# A minibinder against Physcomitrium patens acylphosphatase, mutant by mutant

The starting design was a 70-residue minibinder that laid its N-terminal loop and first two helices against acylphosphatase from Physcomitrium patens. All structures and binding effects described here were computed, and none was measured.

Target sequence: MKGRSDHRMRSRGPDRNSNSKNVHVIISGQVQSVFYRKWTIENATKLCLNGWVRNCKDGTVEAVFSGKPSAVDHILDKCKTGPIRARVANVKVIMAVGPPKKGFHQIG

Starting binder sequence: QDEPLDKEELKEVREFVKGDIEEVKRYVRRLVEVGALNPARQVLGVLDSLSESDRREIVDVYEEALRAAQ

Folding the sequences together gives this model.
Amino acid sequence: MKGRSDHRMRSRGPDRNSNSKNVHVIISGQVQSVFYRKWTIENATKLCLNGWVRNCKDGTVEAVFSGKPSAVDHILDKCKTGPIRARVANVKVIMAVGPPKKGFHQIG
Amino acid sequence: QDEPLDKEELKEVREFVKGDIEEVKRYVRRLVEVGALNPARQVLGVLDSLSESDRREIVDVYEEALRAAQ
């Protein structure tokens, strides 16, 4: 019998230790008007990350990624390229914050 | 890092490579610089609509970037 996709790991408690990584990221370059936010939502969702993404008035994209350290590291690497038309100059991790709401979404 | 482009991403790349060659070169160079070598090679694999001269220029950029990264 093929396994059900309903086997949940959701009973894990809040990640208050090294089992979870939470990063706040500022992405600079030609990163707005290139579908960066849509791209980020798609990729973070595939990686089962929680957090959000938004455009900033200064032309940067800001995001929070929270989840498995390997998944967080993975999306940080992908952000160096971003969507195909982006010209990413820098991906800056500025601080770790507490875990965001479940899910990954656009704000602002 | 080296995770291949998925089907939808490759579909976008197929259209992208028909455009400005300098943007294609920039994208390939960036992929190599960040260690996304499988994605870079996938881009090289979808250049069949380009002239042999344009394809060669893009392959040269890939090879130069690869050498610079090592």
């Amino acid at each position: 019998m093929k396994g059900r996709s309903d086997h949940r790991m959701r009973s894990r408690g809040p990640d208050r230790n090294s089992n979870s990584k939470n990063v706040h990221v500022i992405i600079s370059g030609q990163v707005q008007s290139v579908f960066y936010r849509k791209w980020t939502i798609e990729n973070a969702t595939k990686l089962c990350l929680n957090g959000w993404v938004r455009n900033c008035k200064d032309g940067t994209v800001e995001a929070v990624f929270s989840g498995k350290p390997s998944a967080v590291d993975h999306i940080l690497d992908k952000c160096k390229t971003g969507p195909i038309r982006a010209r990413v100059a820098n991906v800056k991790v500025i601080m770790a914050v507490g875990p965001p709401k479940k899910g990954f979404h656009q704000i602002g | 890092q080296d995770e291949p482009l998925d089907k939808e991403e490759l579909k976008e790349v197929r259209e992208f490579v028909k455009g400005d060659i300098e943007e294609v070169k920039r994208y390939v160079r960036r992929l190599v610089e960040v260690g996304a070598l499988n994605p870079a090679r996938q881009v090289l694999g979808v250049l069949d609509s380009l002239s042999e001269s344009d394809r060669r220029e893009i392959v040269d950029v890939y090879e130069e970037a690869l050498r610079a990264a090592q």

In the binder's N-terminal loop, Gln1 made a backbone hydrogen bond to target His74 and leaned on target Asp77, Glu3 rested against the same histidine, and Asp6 formed a salt bridge with target Lys46. In the binder's helix 1, Glu9 paired with target Lys78, while Glu12, Val13 and Phe16 gathered around target Ile84, in a loop.

From the binder's helix 2, Glu23 paired with target Arg87. Binder Arg26 lay against that arginine despite their like charges and hydrogen-bonded to the target backbone at Ile84 and Ala86. Binder Tyr27 covered target Thr81 and Ile84, and binder Arg30 and Val34 met target Lys80.

Each binder mutant was compared with the parent sequence, meaning the best design up to that point.

## 1. F16L+Y27R

With F16L+Y27R, computed binding went down. Both aromatic rings had lain against target Ile84, and the tyrosine had also reached target Thr81. The mutant could not be placed reliably, so its contacts were unknown. A smaller leucine and a charged arginine probably covered the isoleucine less well, but their effects could not be separated.

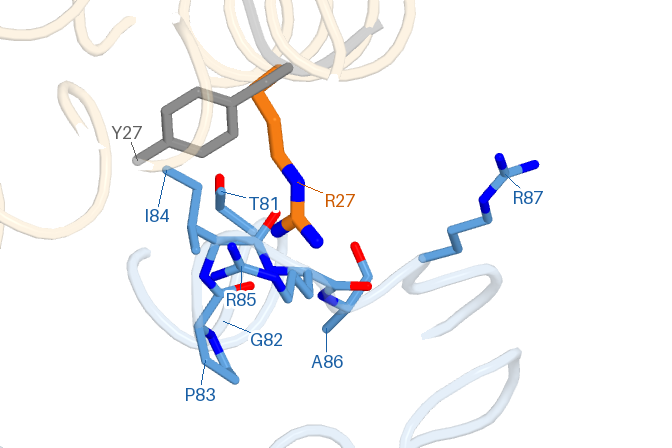
Y27R laid onto the parent's pose near target Thr81, Ile84 and Arg87, with the old side chain gray, the new one orange and target residues blue. Here and below, any dashes link polar atoms that lie close in one sampled model; the text goes by what most predictions agree on, which may be fewer bonds.

## 2. D6S

D6S left computed binding about the same, and the parent sequence was retained. The loop's salt bridge to target Lys46 gave way to a glancing contact from the neutral serine. Elsewhere, target Thr81 exchanged binder Tyr27 for Val34 as a neighbor. In this background, the salt bridge appeared dispensable.

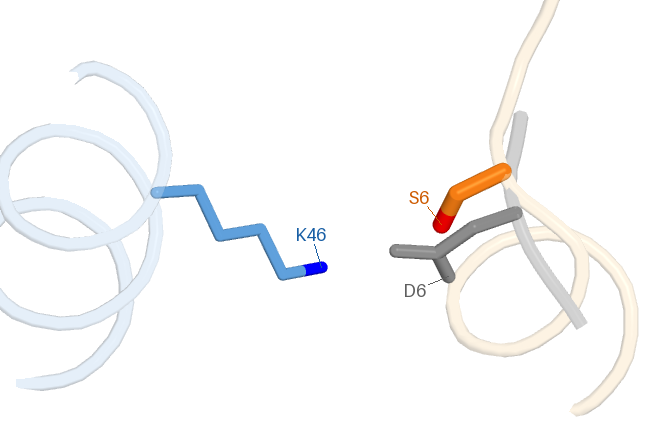
D6S beside target Lys46.

## 3. Q1T+E3I

Computed binding rose sharply with Q1T+E3I, which became the parent sequence. At the tip of the binder's loop, Thr1 made its backbone hydrogen bond to target Asp77, where Gln1 had bonded to target His74. Binder Ile3 sat against that histidine as the glutamate had, and binder Tyr27 lost touch with target Thr81. A branched hydrocarbon may suit the histidine ring better than a carboxylate that prefers water, although neither mutation was tested alone.

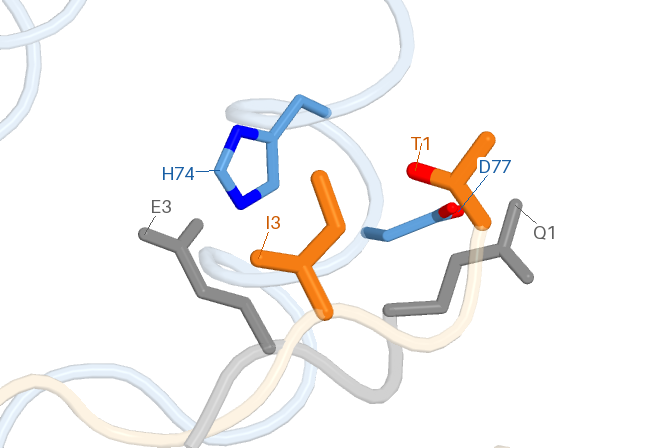
Q1T+E3I with target His74 and Asp77.

## 4. L31Q

L31Q sent computed binding far down. In the parent sequence, this helix 2 leucine rested on target Thr81; the mutant gave no dependable placement. Glutamine probably put a polar amide where a nonpolar surface was needed, either against the threonine or within the binder's own fold.

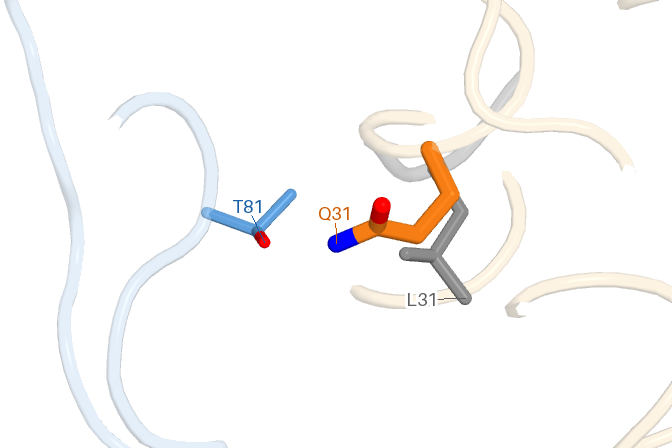
L31Q superimposed on the parent's pose, next to target Thr81.

## 5. D6S

In the parent sequence carrying Thr1 and Ile3, D6S lowered computed binding. Once again, serine only grazed target Lys46, where aspartate had formed a salt bridge. The charge pair may have mattered more once the start of the loop was seated differently, but the contacts did not show why the two backgrounds responded differently.

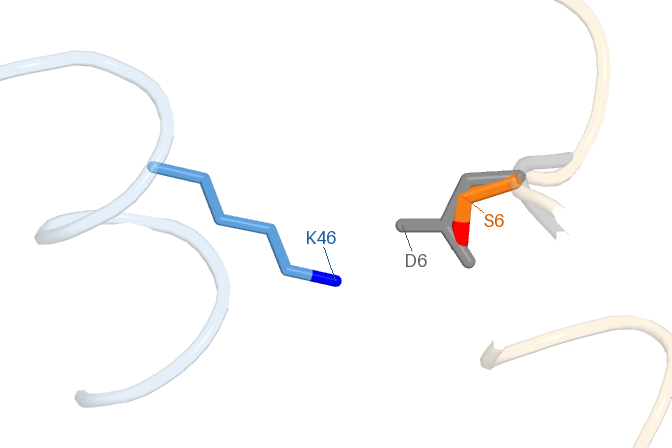
D6S and the neighboring target Lys46.

## 6. Y27V+V34I

A large drop in computed binding followed Y27V+V34I. These helix 2 positions had touched target Ile84 and Lys80, respectively, and no trustworthy arrangement emerged for the mutant. Valine lacks the reach of a tyrosine ring, while isoleucine adds bulk at position 34. Either could have disturbed the seating of the helix.

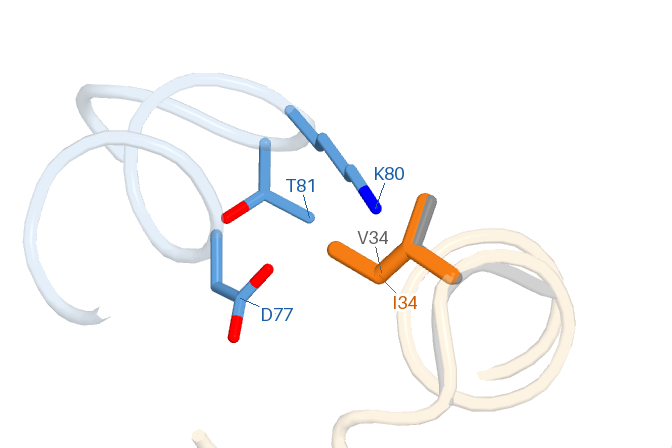
V34I from the double mutant, overlaid on the parent's pose with target Asp77, Lys80 and Thr81.

## 7. I3M+D6G

Computed binding fell with I3M+D6G. The flexible methionine lay against target Leu47 instead of His74, and the glycine kept no lasting hold on the target in place of the Lys46 salt bridge. The binder's loop thus gave up both its histidine contact and its charge pair, and either loss could have contributed.

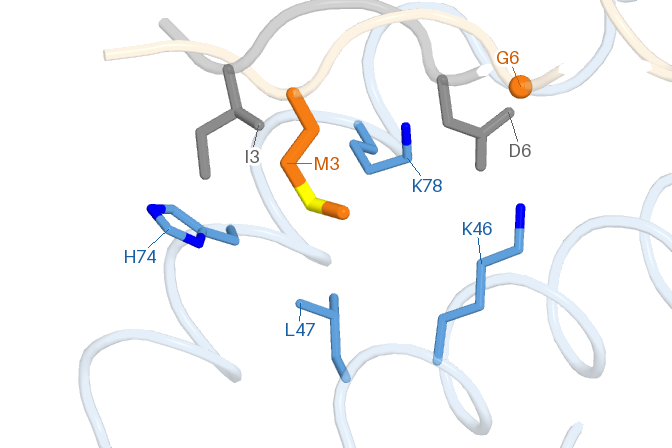
I3M+D6G among target Lys46, Leu47, His74 and Lys78.

## 8. D6G

D6G alone also brought computed binding down. The salt bridge to target Lys46 disappeared, and binder Glu12 came away from target Ile84. Glycine may have loosened the loop, but since serine had also cost something in this parent sequence, the missing negative charge was the simpler explanation.

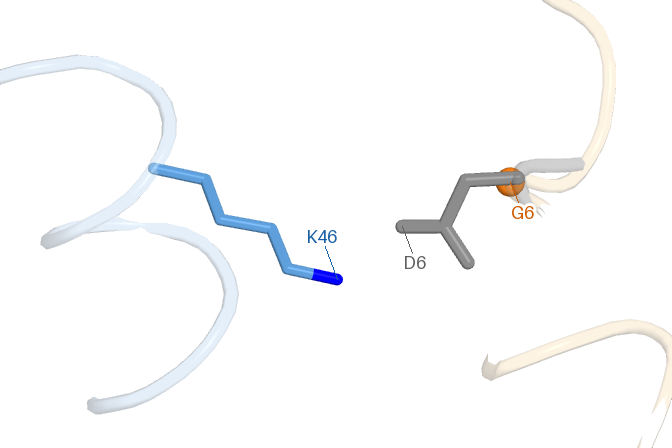
D6G opposite target Lys46.

## 9. F16E

With F16E, computed binding went up, and the mutation was carried forward. The helix 1 phenylalanine had lain along target Ile84 and Arg85. Glutamate preserved both contacts and added a salt bridge to the arginine, suggesting that its methylenes supplied enough surface while its carboxylate matched the basic loop. Elsewhere, binder Thr1 settled against target Asp77 and binder Glu9 gained a hydrogen bond to target Trp39, while binder Glu12 lost contact with target Ile84.

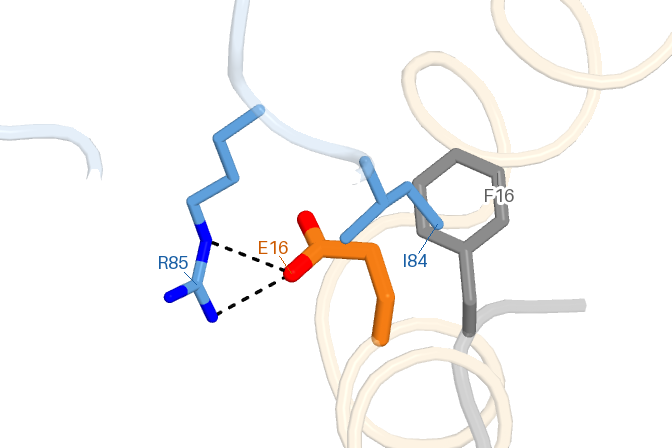
F16E alongside target Ile84 and Arg85.

## 10. E9T+Y27N

E9T+Y27N reduced computed binding steeply. In the parent's helix 1, Glu9 had rested on target Trp39, hydrogen-bonded to it and to target Asn43, and paired with target Lys78. Binder Tyr27 had covered target Ile84. The mutant's position was too uncertain to read, but threonine could not supply the charge, nor asparagine the broad ring, and both shortcomings may have counted.

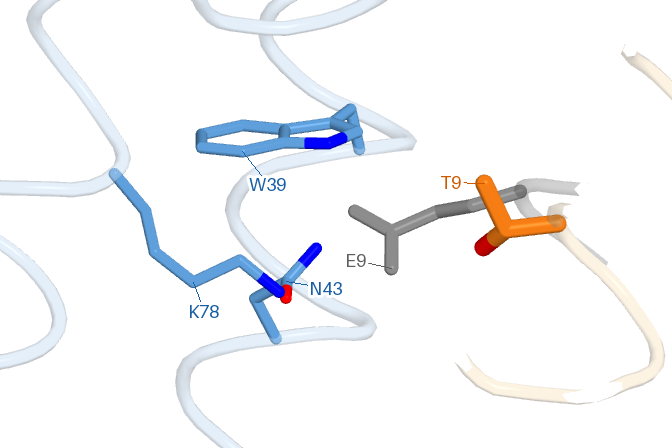
E9T from the double mutant, placed on the parent's pose near target Trp39, Asn43 and Lys78.

## 11. V34I

On its own, V34I drove computed binding far down. The helix 2 valine had touched both target Lys80 and Thr81, whereas isoleucine kept only the threonine. That modest change did not fully explain so large a loss, although it suggested a close fit with little room for another carbon. V34I could therefore have accounted for much of the drop in mutant 6.

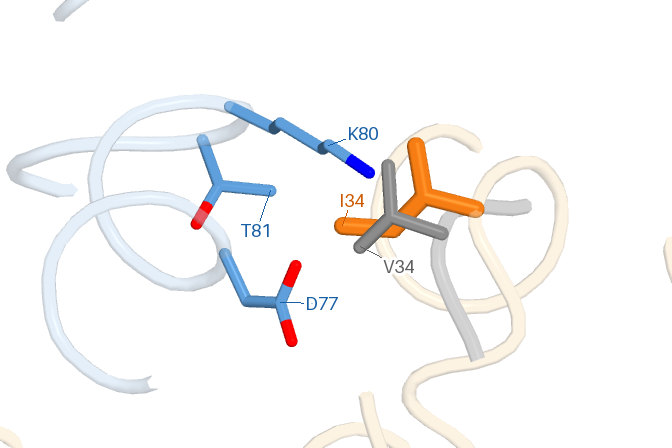
V34I facing target Asp77, Lys80 and Thr81.

## 12. E15K

E15K raised computed binding and joined the parent sequence. Neither glutamate nor lysine at this helix 1 position made a persistent contact with the target, so the interface offered no explanation. One possibility was that lysine eased repulsion within an acidic stretch of the binder that included Glu12 and the new Glu16.

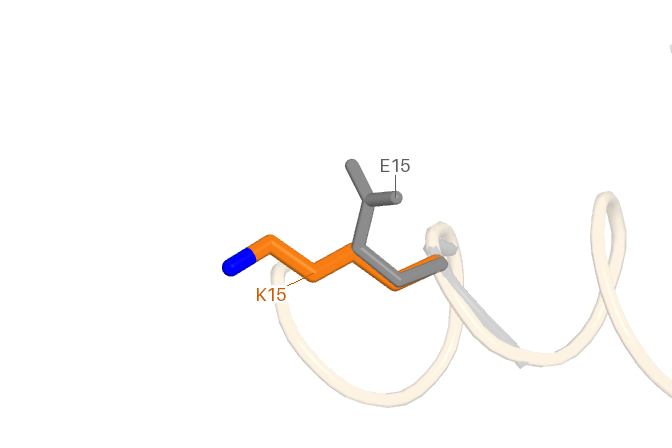
E15K, with no target residue near enough to be drawn.

## 13. I3D

Computed binding dropped heavily with I3D. The loop isoleucine had rested against target His74, and the mutant could not be positioned with any certainty. A short, charged aspartate offers little nonpolar surface to a ring, which supported the idea that this site favored hydrophobic contact.

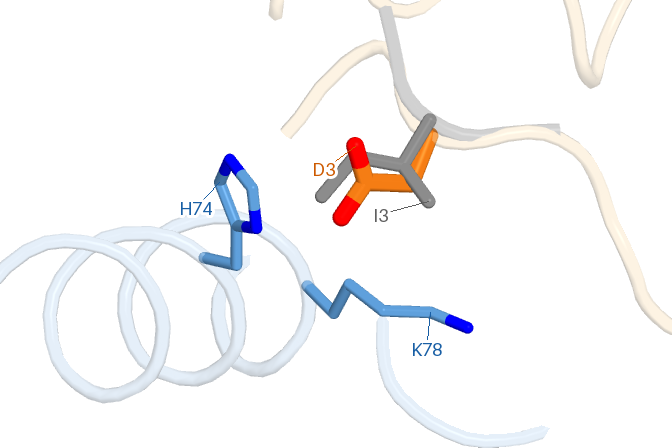
I3D mapped onto the parent's pose beside target His74 and Lys78.

## 14. R26S

R26S caused a large fall in computed binding. The helix 2 arginine had hydrogen-bonded to the target backbone at Ile84 and Ala86 and lain along target Arg87, which serine merely brushed. Binder Arg30 took over those backbone bonds and came near Arg87 itself, but abandoned its own bond to the backbone of target Lys80. Apparently one arginine could not do the work of both, and the like-charge encounter had only moved.

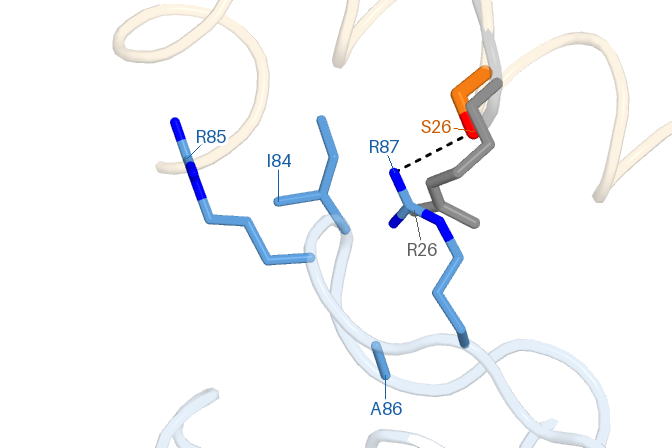
R26S by the target loop from Ile84 to Arg87.

## 15. I3Y+D20W

With I3Y+D20W, computed binding went down a long way. Binder Ile3 had fitted against target His74, while Asp20, in the loop between the binder's first two helices, had only skimmed target Arg85. No reliable complex was obtained. Either large aromatic side chain might have crowded the interface, and tryptophan might also have upset the turn.

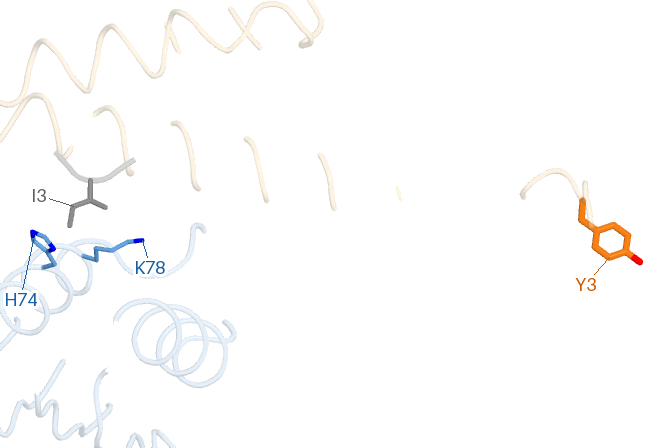
I3Y from the double mutant, set on the parent's pose with target His74 and Lys78.

## 16. E9A

E9A cut computed binding sharply. Alanine made no sustained contact where the helix 1 glutamate had hydrogen-bonded to target Trp39 and Asn43 and formed a salt bridge with target Lys78. This mutant isolated position 9, as mutant 10 had not, and pointed to that polar network as a major anchor.

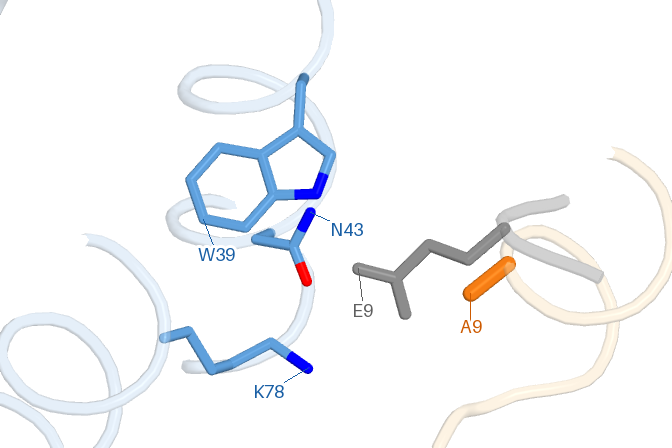
E9A near target Trp39, Asn43 and Lys78.

## The best design and what the target favors

The best design was mutant 12, carrying Q1T+E3I+E15K+F16E. Its computed binding was far above that of the starting design, and its interface was predicted with confidence.

Final binder sequence: TDIPLDKEELKEVRKEVKGDIEEVKRYVRRLVEVGALNPARQVLGVLDSLSESDRREIVDVYEEALRAAQ

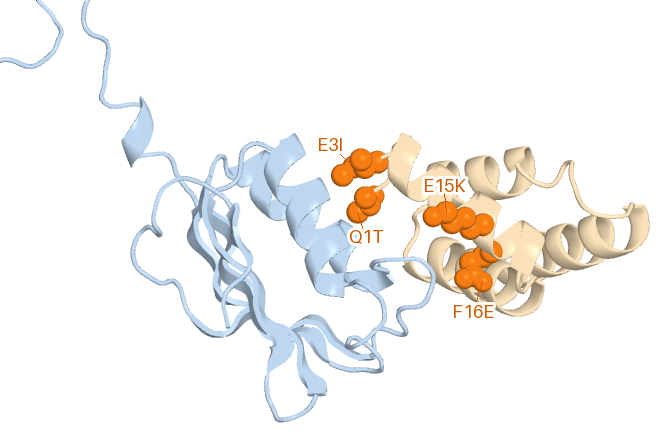
The whole final complex, with the target pale blue, the binder pale orange and the side chains changed by Q1T+E3I+E15K+F16E as orange spheres.

The predictions favored a binder that met the target's basic residues with carboxylates. Binder Glu9 was the clearest case, engaging target Lys78 together with Trp39 and Asn43. Glutamate also served better than phenylalanine at binder position 16, beside target Arg85, and binder Asp6 was worth keeping opposite target Lys46 once the N-terminus had changed. Binder Glu23 paired with target Arg87 but was never varied. Positive charge had its place too: binder Arg26 and Arg30 donated hydrogen bonds to the target backbone, and lysine was preferred to glutamate at binder position 15, outside the interface.

The favored nonpolar contacts appeared sensitive to size. They were binder Ile3, introduced with Thr1, against target His74, binder Leu31 against target Thr81, and binder Val34 against target Lys80. Binder Tyr27 on target Ile84 probably belonged with them, though it was never changed alone. On these predictions, a design should avoid stripping the charge from positions 6 and 9, shortening Arg26, putting an acid at position 3, making position 31 polar, or enlarging Val34 even to isoleucine.